Scientist: This site on a TetR family transcriptional regulator from Streptococcus mixes a loop rich in proline and valine with helices bearing both aromatic and charged side chains. How does a 63-residue minibinder cover the greasy parts without leaving charges buried and unpaired?

The target sequence: MAKTTRQRIITAFFRLAEKEPLRSNFSFSEIAKEAGIARQTIYRNHYNSSEEIILDIHQEIDHKISSRLAHFEGNGKEAIAFFASEIIPLLYQDKLWLRYLYSTAADPTWRPFLKRHYRHWLSQHLHINGNMADLDQQLALDIVVTTMLAIIESWITQPVPVPPELFGEQFKKIVGHALVDFVSEDEKDS

The starting binder: MREREYSEEEALRYLEELAREYRLPPKALEHVAKQIRQNPDKRPKIVESYVEYAREREELRRQ

Colleague: The structures and binding effects here all come from computation, and none is measured. At the start, the binder's second and third helices meet the target loop around V160 and P163. The third helix also forms salt bridges with target K95 and E165 and reaches target Y100. Each step is compared with the parent, the best design up to then.

Scientist: What happens with K45Q and Y53W, both in the binder's third helix?

Colleague: Predicted binding is weaker. In the parent, K45 lies against target P163 and pairs with E165, while Y53 covers V160. The variant has no reliable pose, so its contacts are unknown. Lost charge or the bulkier ring could be responsible.

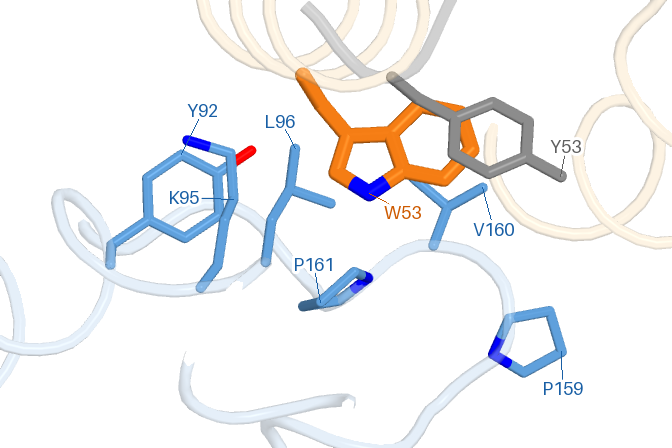
Y53W near target K95, P159 and V160, with the old side chain gray, the new one orange and target residues blue. In every panel, a dashed line is a polar contact in that particular model; some don't hold up in repeat predictions, and the text doesn't count them.

Scientist: And K45Q with L60F, farther along that helix?

Colleague: The modelled interaction is about as strong as before. Q45 keeps target P163 but gives up the salt bridge to E165. L60 touches only target Y100, whereas F60 also reaches T11, F14, R15 and E18. A gain and a loss may cancel, and the parent stays.

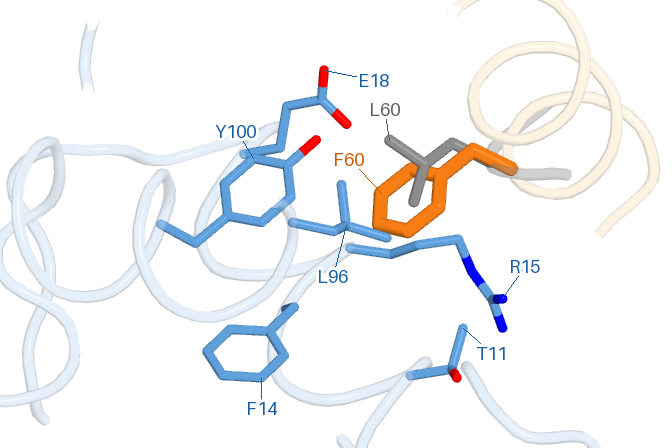
L60F among target T11, F14, R15, E18, L96 and Y100.

Scientist: What about H31Y in the second helix and E52Y in the third?

Colleague: They are expected to reduce affinity. The parent's H31 rests on target Q158, P159 and V160, and E52 pairs with K95. Tyrosine adds bulk at both places and removes that negative charge, but without a dependable pose neither substitution can be singled out.

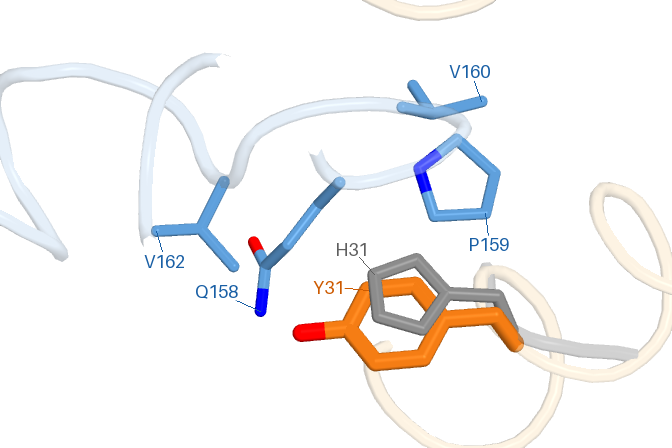
H31Y beside target Q158, P159 and V160, with the variant laid onto the parent's pose.

Scientist: Suppose the third helix takes E52L and E56K.

Colleague: That is predicted to destabilize the complex. Both glutamates form salt bridges with target K95. The new arrangement is uncertain, but leucine cannot pair with a charge and lysine should repel K95, which suggests this patch prefers an acidic partner.

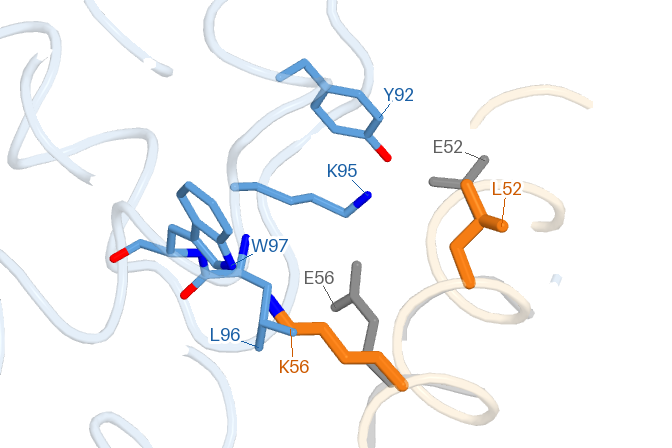
E52L and E56K near target Y92, K95 and L96, with the variant laid onto the parent's pose.

Scientist: How do K42M, I46Y and Y50L fare together?

Colleague: The modelled interaction gets weaker. K42, in the loop before the third helix, only grazes target L166. Within that helix, I46 sits on target P163 and Y50 on V160. Enlarging one and shrinking the other may spoil the fit, though no clear pose emerges to show it.

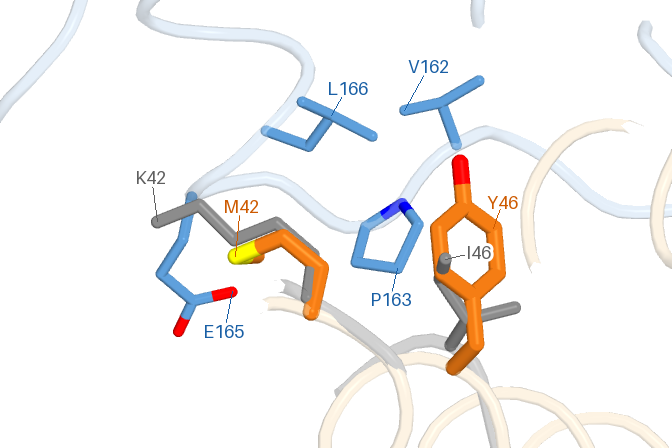
I46Y and K42M near target V162, P163, E165 and L166.

Scientist: What do A28M and E56S do?

Colleague: Predicted binding weakens. A28, in the second helix, just brushes target P159 and V160, and E56 pairs with K95. Methionine may need more room than exists, and serine cannot form a salt bridge. Both are inferences, since the variant cannot be placed with confidence.

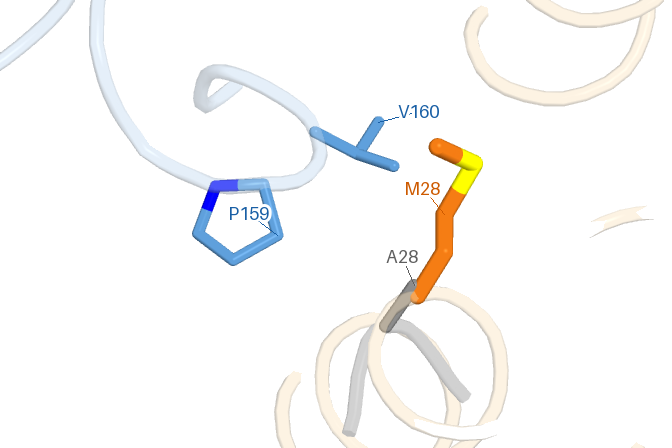
A28M beside target P159 and V160.

Scientist: And V32I with I46S?

Colleague: The pair is expected to lower affinity. V32, in the second helix, contacts target V160, and I46 contacts P163. No trustworthy pose results. Small, polar serine would plausibly cover the proline ring poorly, although the extra carbon at binder position 32 could also matter.

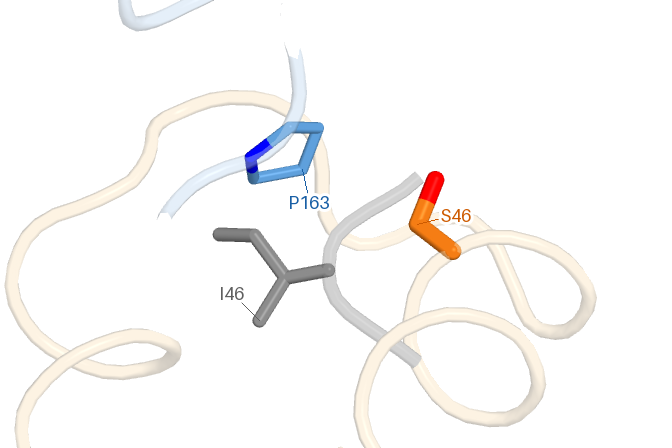
I46S beside target P163, with the variant laid onto the parent's pose.

Scientist: What about L60F with R61Y, at the end of the third helix?

Colleague: Predicted binding is stronger, and this becomes the parent. F60 extends the leucine's contact with target Y100 to T11, F14, R15 and L96, and its backbone hydrogen bonds to R15. R61 has no lasting contact, whereas Y61 lies against target R15 and E18 and hydrogen bonds to E18. Nearby, the backbone of binder E59 gains a hydrogen bond to target K3. The rings appear to broaden the interface, though their shares of the gain are not separated.

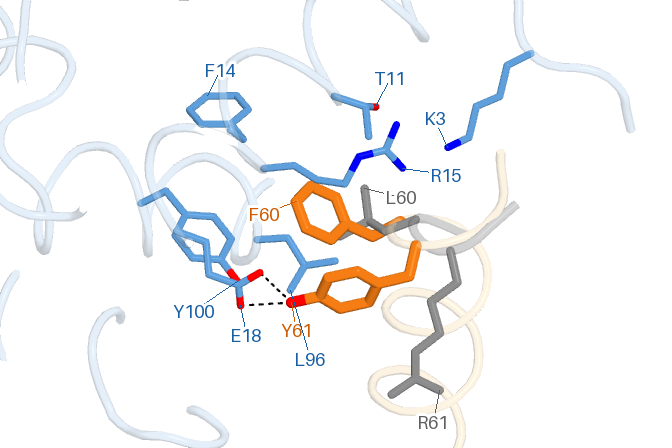
L60F and R61Y near target F14, R15, E18 and Y100, with the old binder laid onto the new pose.

Scientist: From there, what follows from A28M, H31L and E59Y?

Colleague: The modelled interaction weakens. In this parent, H31 hydrogen bonds to target Q158 and the V160 backbone, A28 skims the same loop, and E59, in the third helix, touches target K3. The variant has no convincing pose. A28M appears in both this step and an earlier setback, but never alone, so the cause stays open.

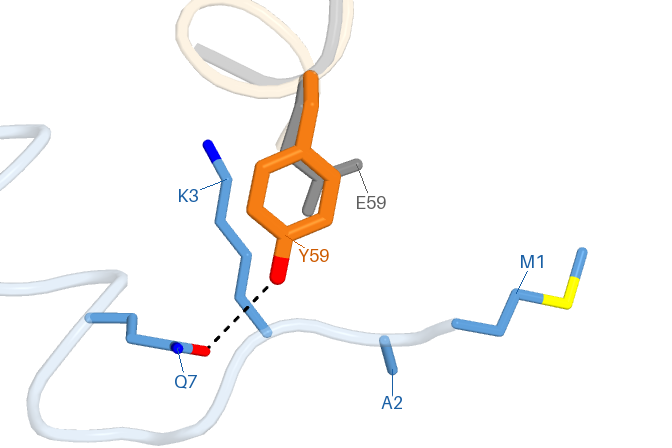
E59Y near target M1, A2, K3 and Q7.

Scientist: And S7T, P26E and H31S?

Colleague: These are expected to enhance affinity, and all three carry forward. Binder positions 7, in an early loop, and 26, in the second helix, make no steady target contact before or after. S31 loses the histidine's hydrogen bonds and touches only target P159. The contacts do not explain the gain, but they suggest those bonds are dispensable.

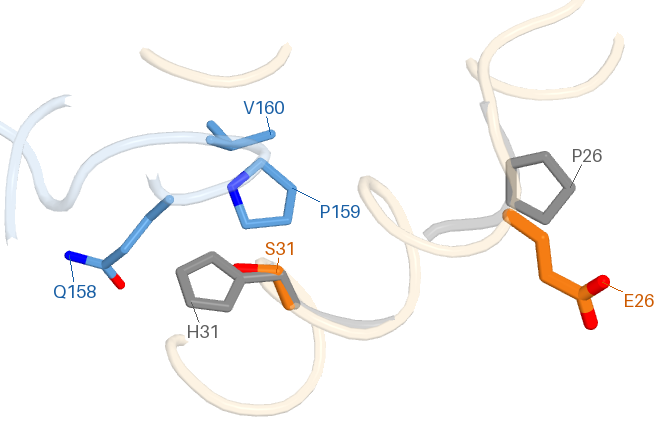
H31S and P26E, with target Q158, P159 and V160.

Scientist: What comes of K42W in the loop and E52D in the third helix?

Colleague: Predicted binding is much stronger, making this the new parent. K42 by now rests on target L166, and W42 covers both L166 and E165. D52 keeps the salt bridge to target K95 with a shorter side chain, while binder E56 gains packing against K95 and L96. The broad indole probably buries more surface, and aspartate may allow a closer fit, but the two arrive together.

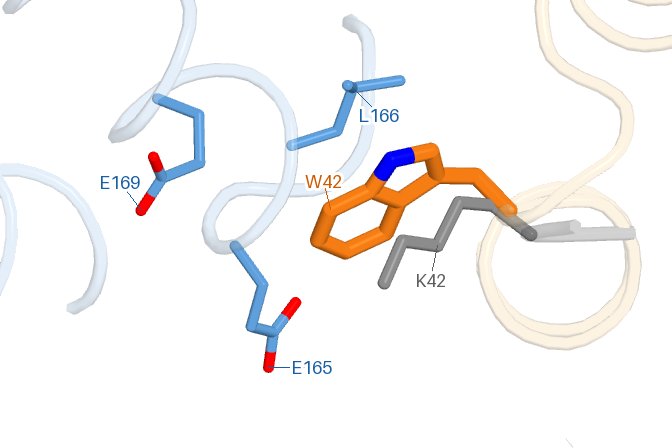
K42W beside target E165, L166 and E169.

Scientist: Suppose R43N, early in the third helix, accompanies the reversal D52E.

Colleague: The modelled interaction gets much weaker. Neither R43 nor N43 holds a target contact. E52 loses the salt bridge that D52 makes with target K95. Binder Q35, N39 and W42 also lose packing on target V162, L166 and E165, respectively, despite some gains elsewhere. Glutamate does pair with K95 in the starting design, so any preference for aspartate seems to depend on its surroundings.

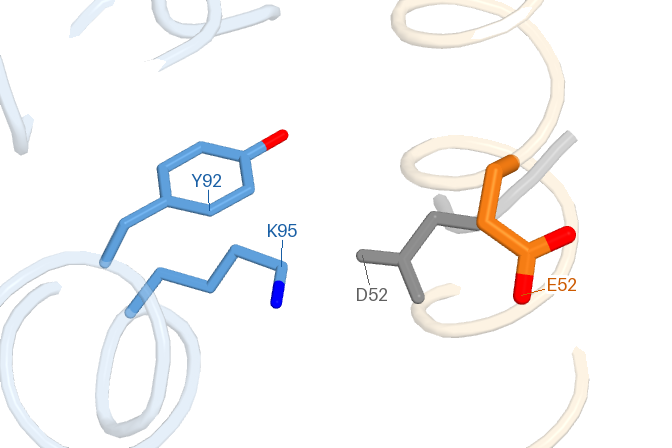
D52E near target Y92 and K95.

Scientist: And R43N with its neighbor P44K?

Colleague: Predicted binding is essentially unchanged, so the parent stays. Neither position engages the target, with old or new side chains, and only a few contacts shift elsewhere. R43N seems tolerable, which points to D52E in the previous step, unless P44K compensates here.

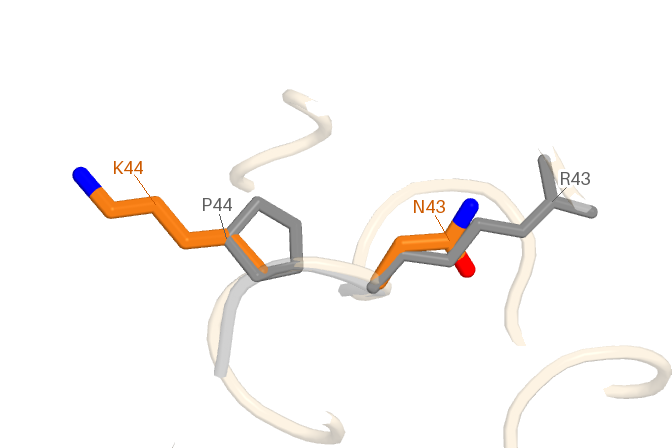
R43N and P44K, with no target residue close enough to be drawn.

Scientist: What about R43N with Y50F?

Colleague: That is predicted to destabilize the complex greatly. R43 makes no steady contact, while Y50 lies on target V160, and the variant yields no reliable pose. Given the previous step, Y50F is the likelier cause. It removes only a hydroxyl, and the parent's contacts do not explain why that should matter so much.

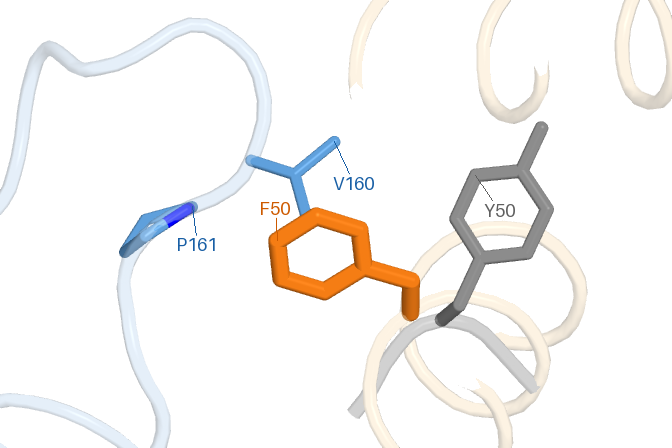
Y50F beside target V160 and P161.

Scientist: How do I46Y and F60Q fare?

Colleague: They are expected to reduce affinity sharply. Y46 keeps the isoleucine's contact with target P163 and adds L166, but binder S31, Q35 and N39 lose packing. Q60 retains target T11 and L96 while losing F14, R15 and Y100. A flexible amide probably replaces the ring poorly, though Y46 may also disturb the fit.

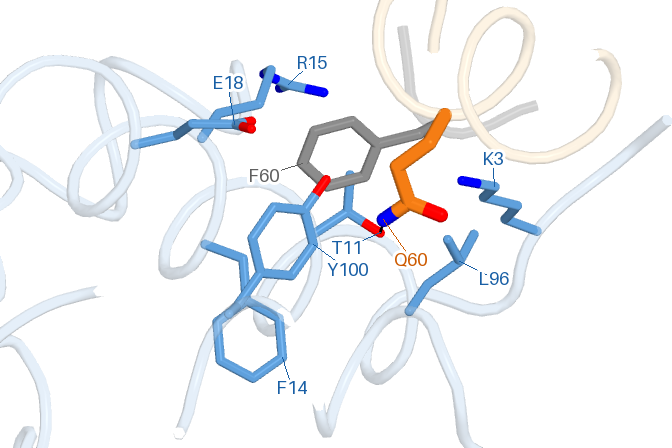
F60Q among target T11, F14, R15, L96 and Y100.

Scientist: And the adjacent pair E59M and F60Y?

Colleague: Predicted binding is far weaker. M59 hardly reaches target K3, and the backbone hydrogen bond there disappears. Y60 gains hydrogen bonds to target E18 and Y100 but loses F14, L96 and the backbone bond to R15. Binder E56 also loses its packing on target K95 and L96. The hydroxyl may pull the ring out of its nonpolar seat, although E59M could share the blame.

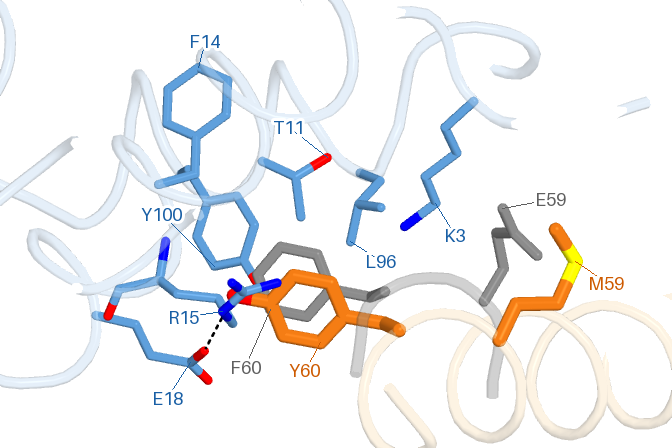
F60Y and E59M near target K3, F14, E18, L96 and Y100.

Scientist: What happens when R43N, Y50F and D52E are combined?

Colleague: The modelled interaction is again much weaker. The parent's Y50 covers target V160 and D52 pairs with K95, while R43 stays out of contact. The variant's pose is too uncertain to read, but the outcome agrees with the earlier steps containing Y50F or D52E.

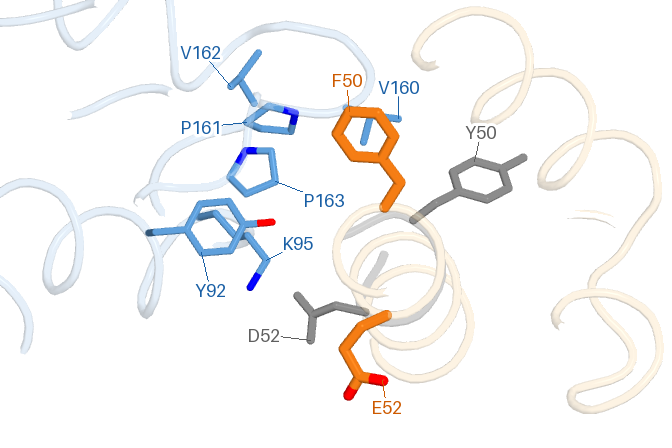
Y50F and D52E near target Y92, K95, V160 and P161.

Scientist: Which design comes out best overall?

Colleague: The one carrying S7T, P26E, H31S, K42W, E52D, L60F and R61Y. Its predicted binding is far stronger than the starting design's, and its interface is modelled with confidence.

Its sequence: MREREYTEEEALRYLEELAREYRLPEKALESVAKQIRQNPDWRPKIVESYVDYAREREEFYRQ

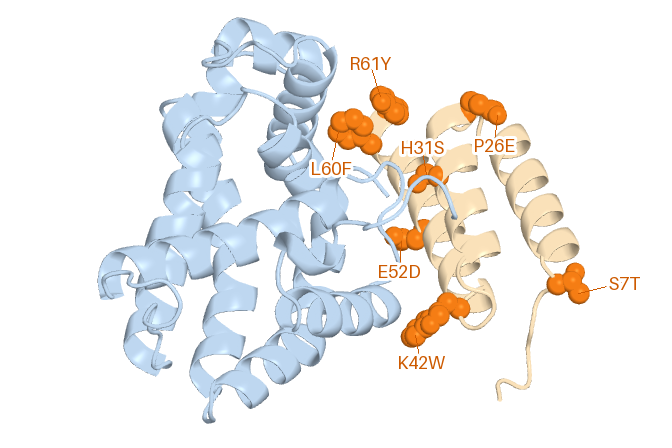
The whole final complex, with the target pale blue, the binder pale orange and side chains that differ from the start as orange spheres.

Scientist: So what does this target want from a binder?

Colleague: The predictions favor nonpolar cover on the target loop, with binder Y50 and Y53 on V160 and I46 on P163. Binder Q35 hydrogen bonds to the V160 backbone, and a small serine suffices at position 31. Broad rings suit both ends of the interface: W42 over target E165 and L166, F60 among T11, F14, L96 and Y100, and Y61 bonding to E18. The favored charges are complementary, with binder D52 and E56 facing target K95 and binder K45 facing target E165.

The predictions argue against removing the acids beside K95, lengthening D52 in this setting, replacing Y50 even with phenylalanine, or making position 60 more polar. Those lessons come from combined substitutions, so each remains an inference. They also caution against chasing hydrogen bonds, since new ones can accompany much weaker predicted binding when packing is lost.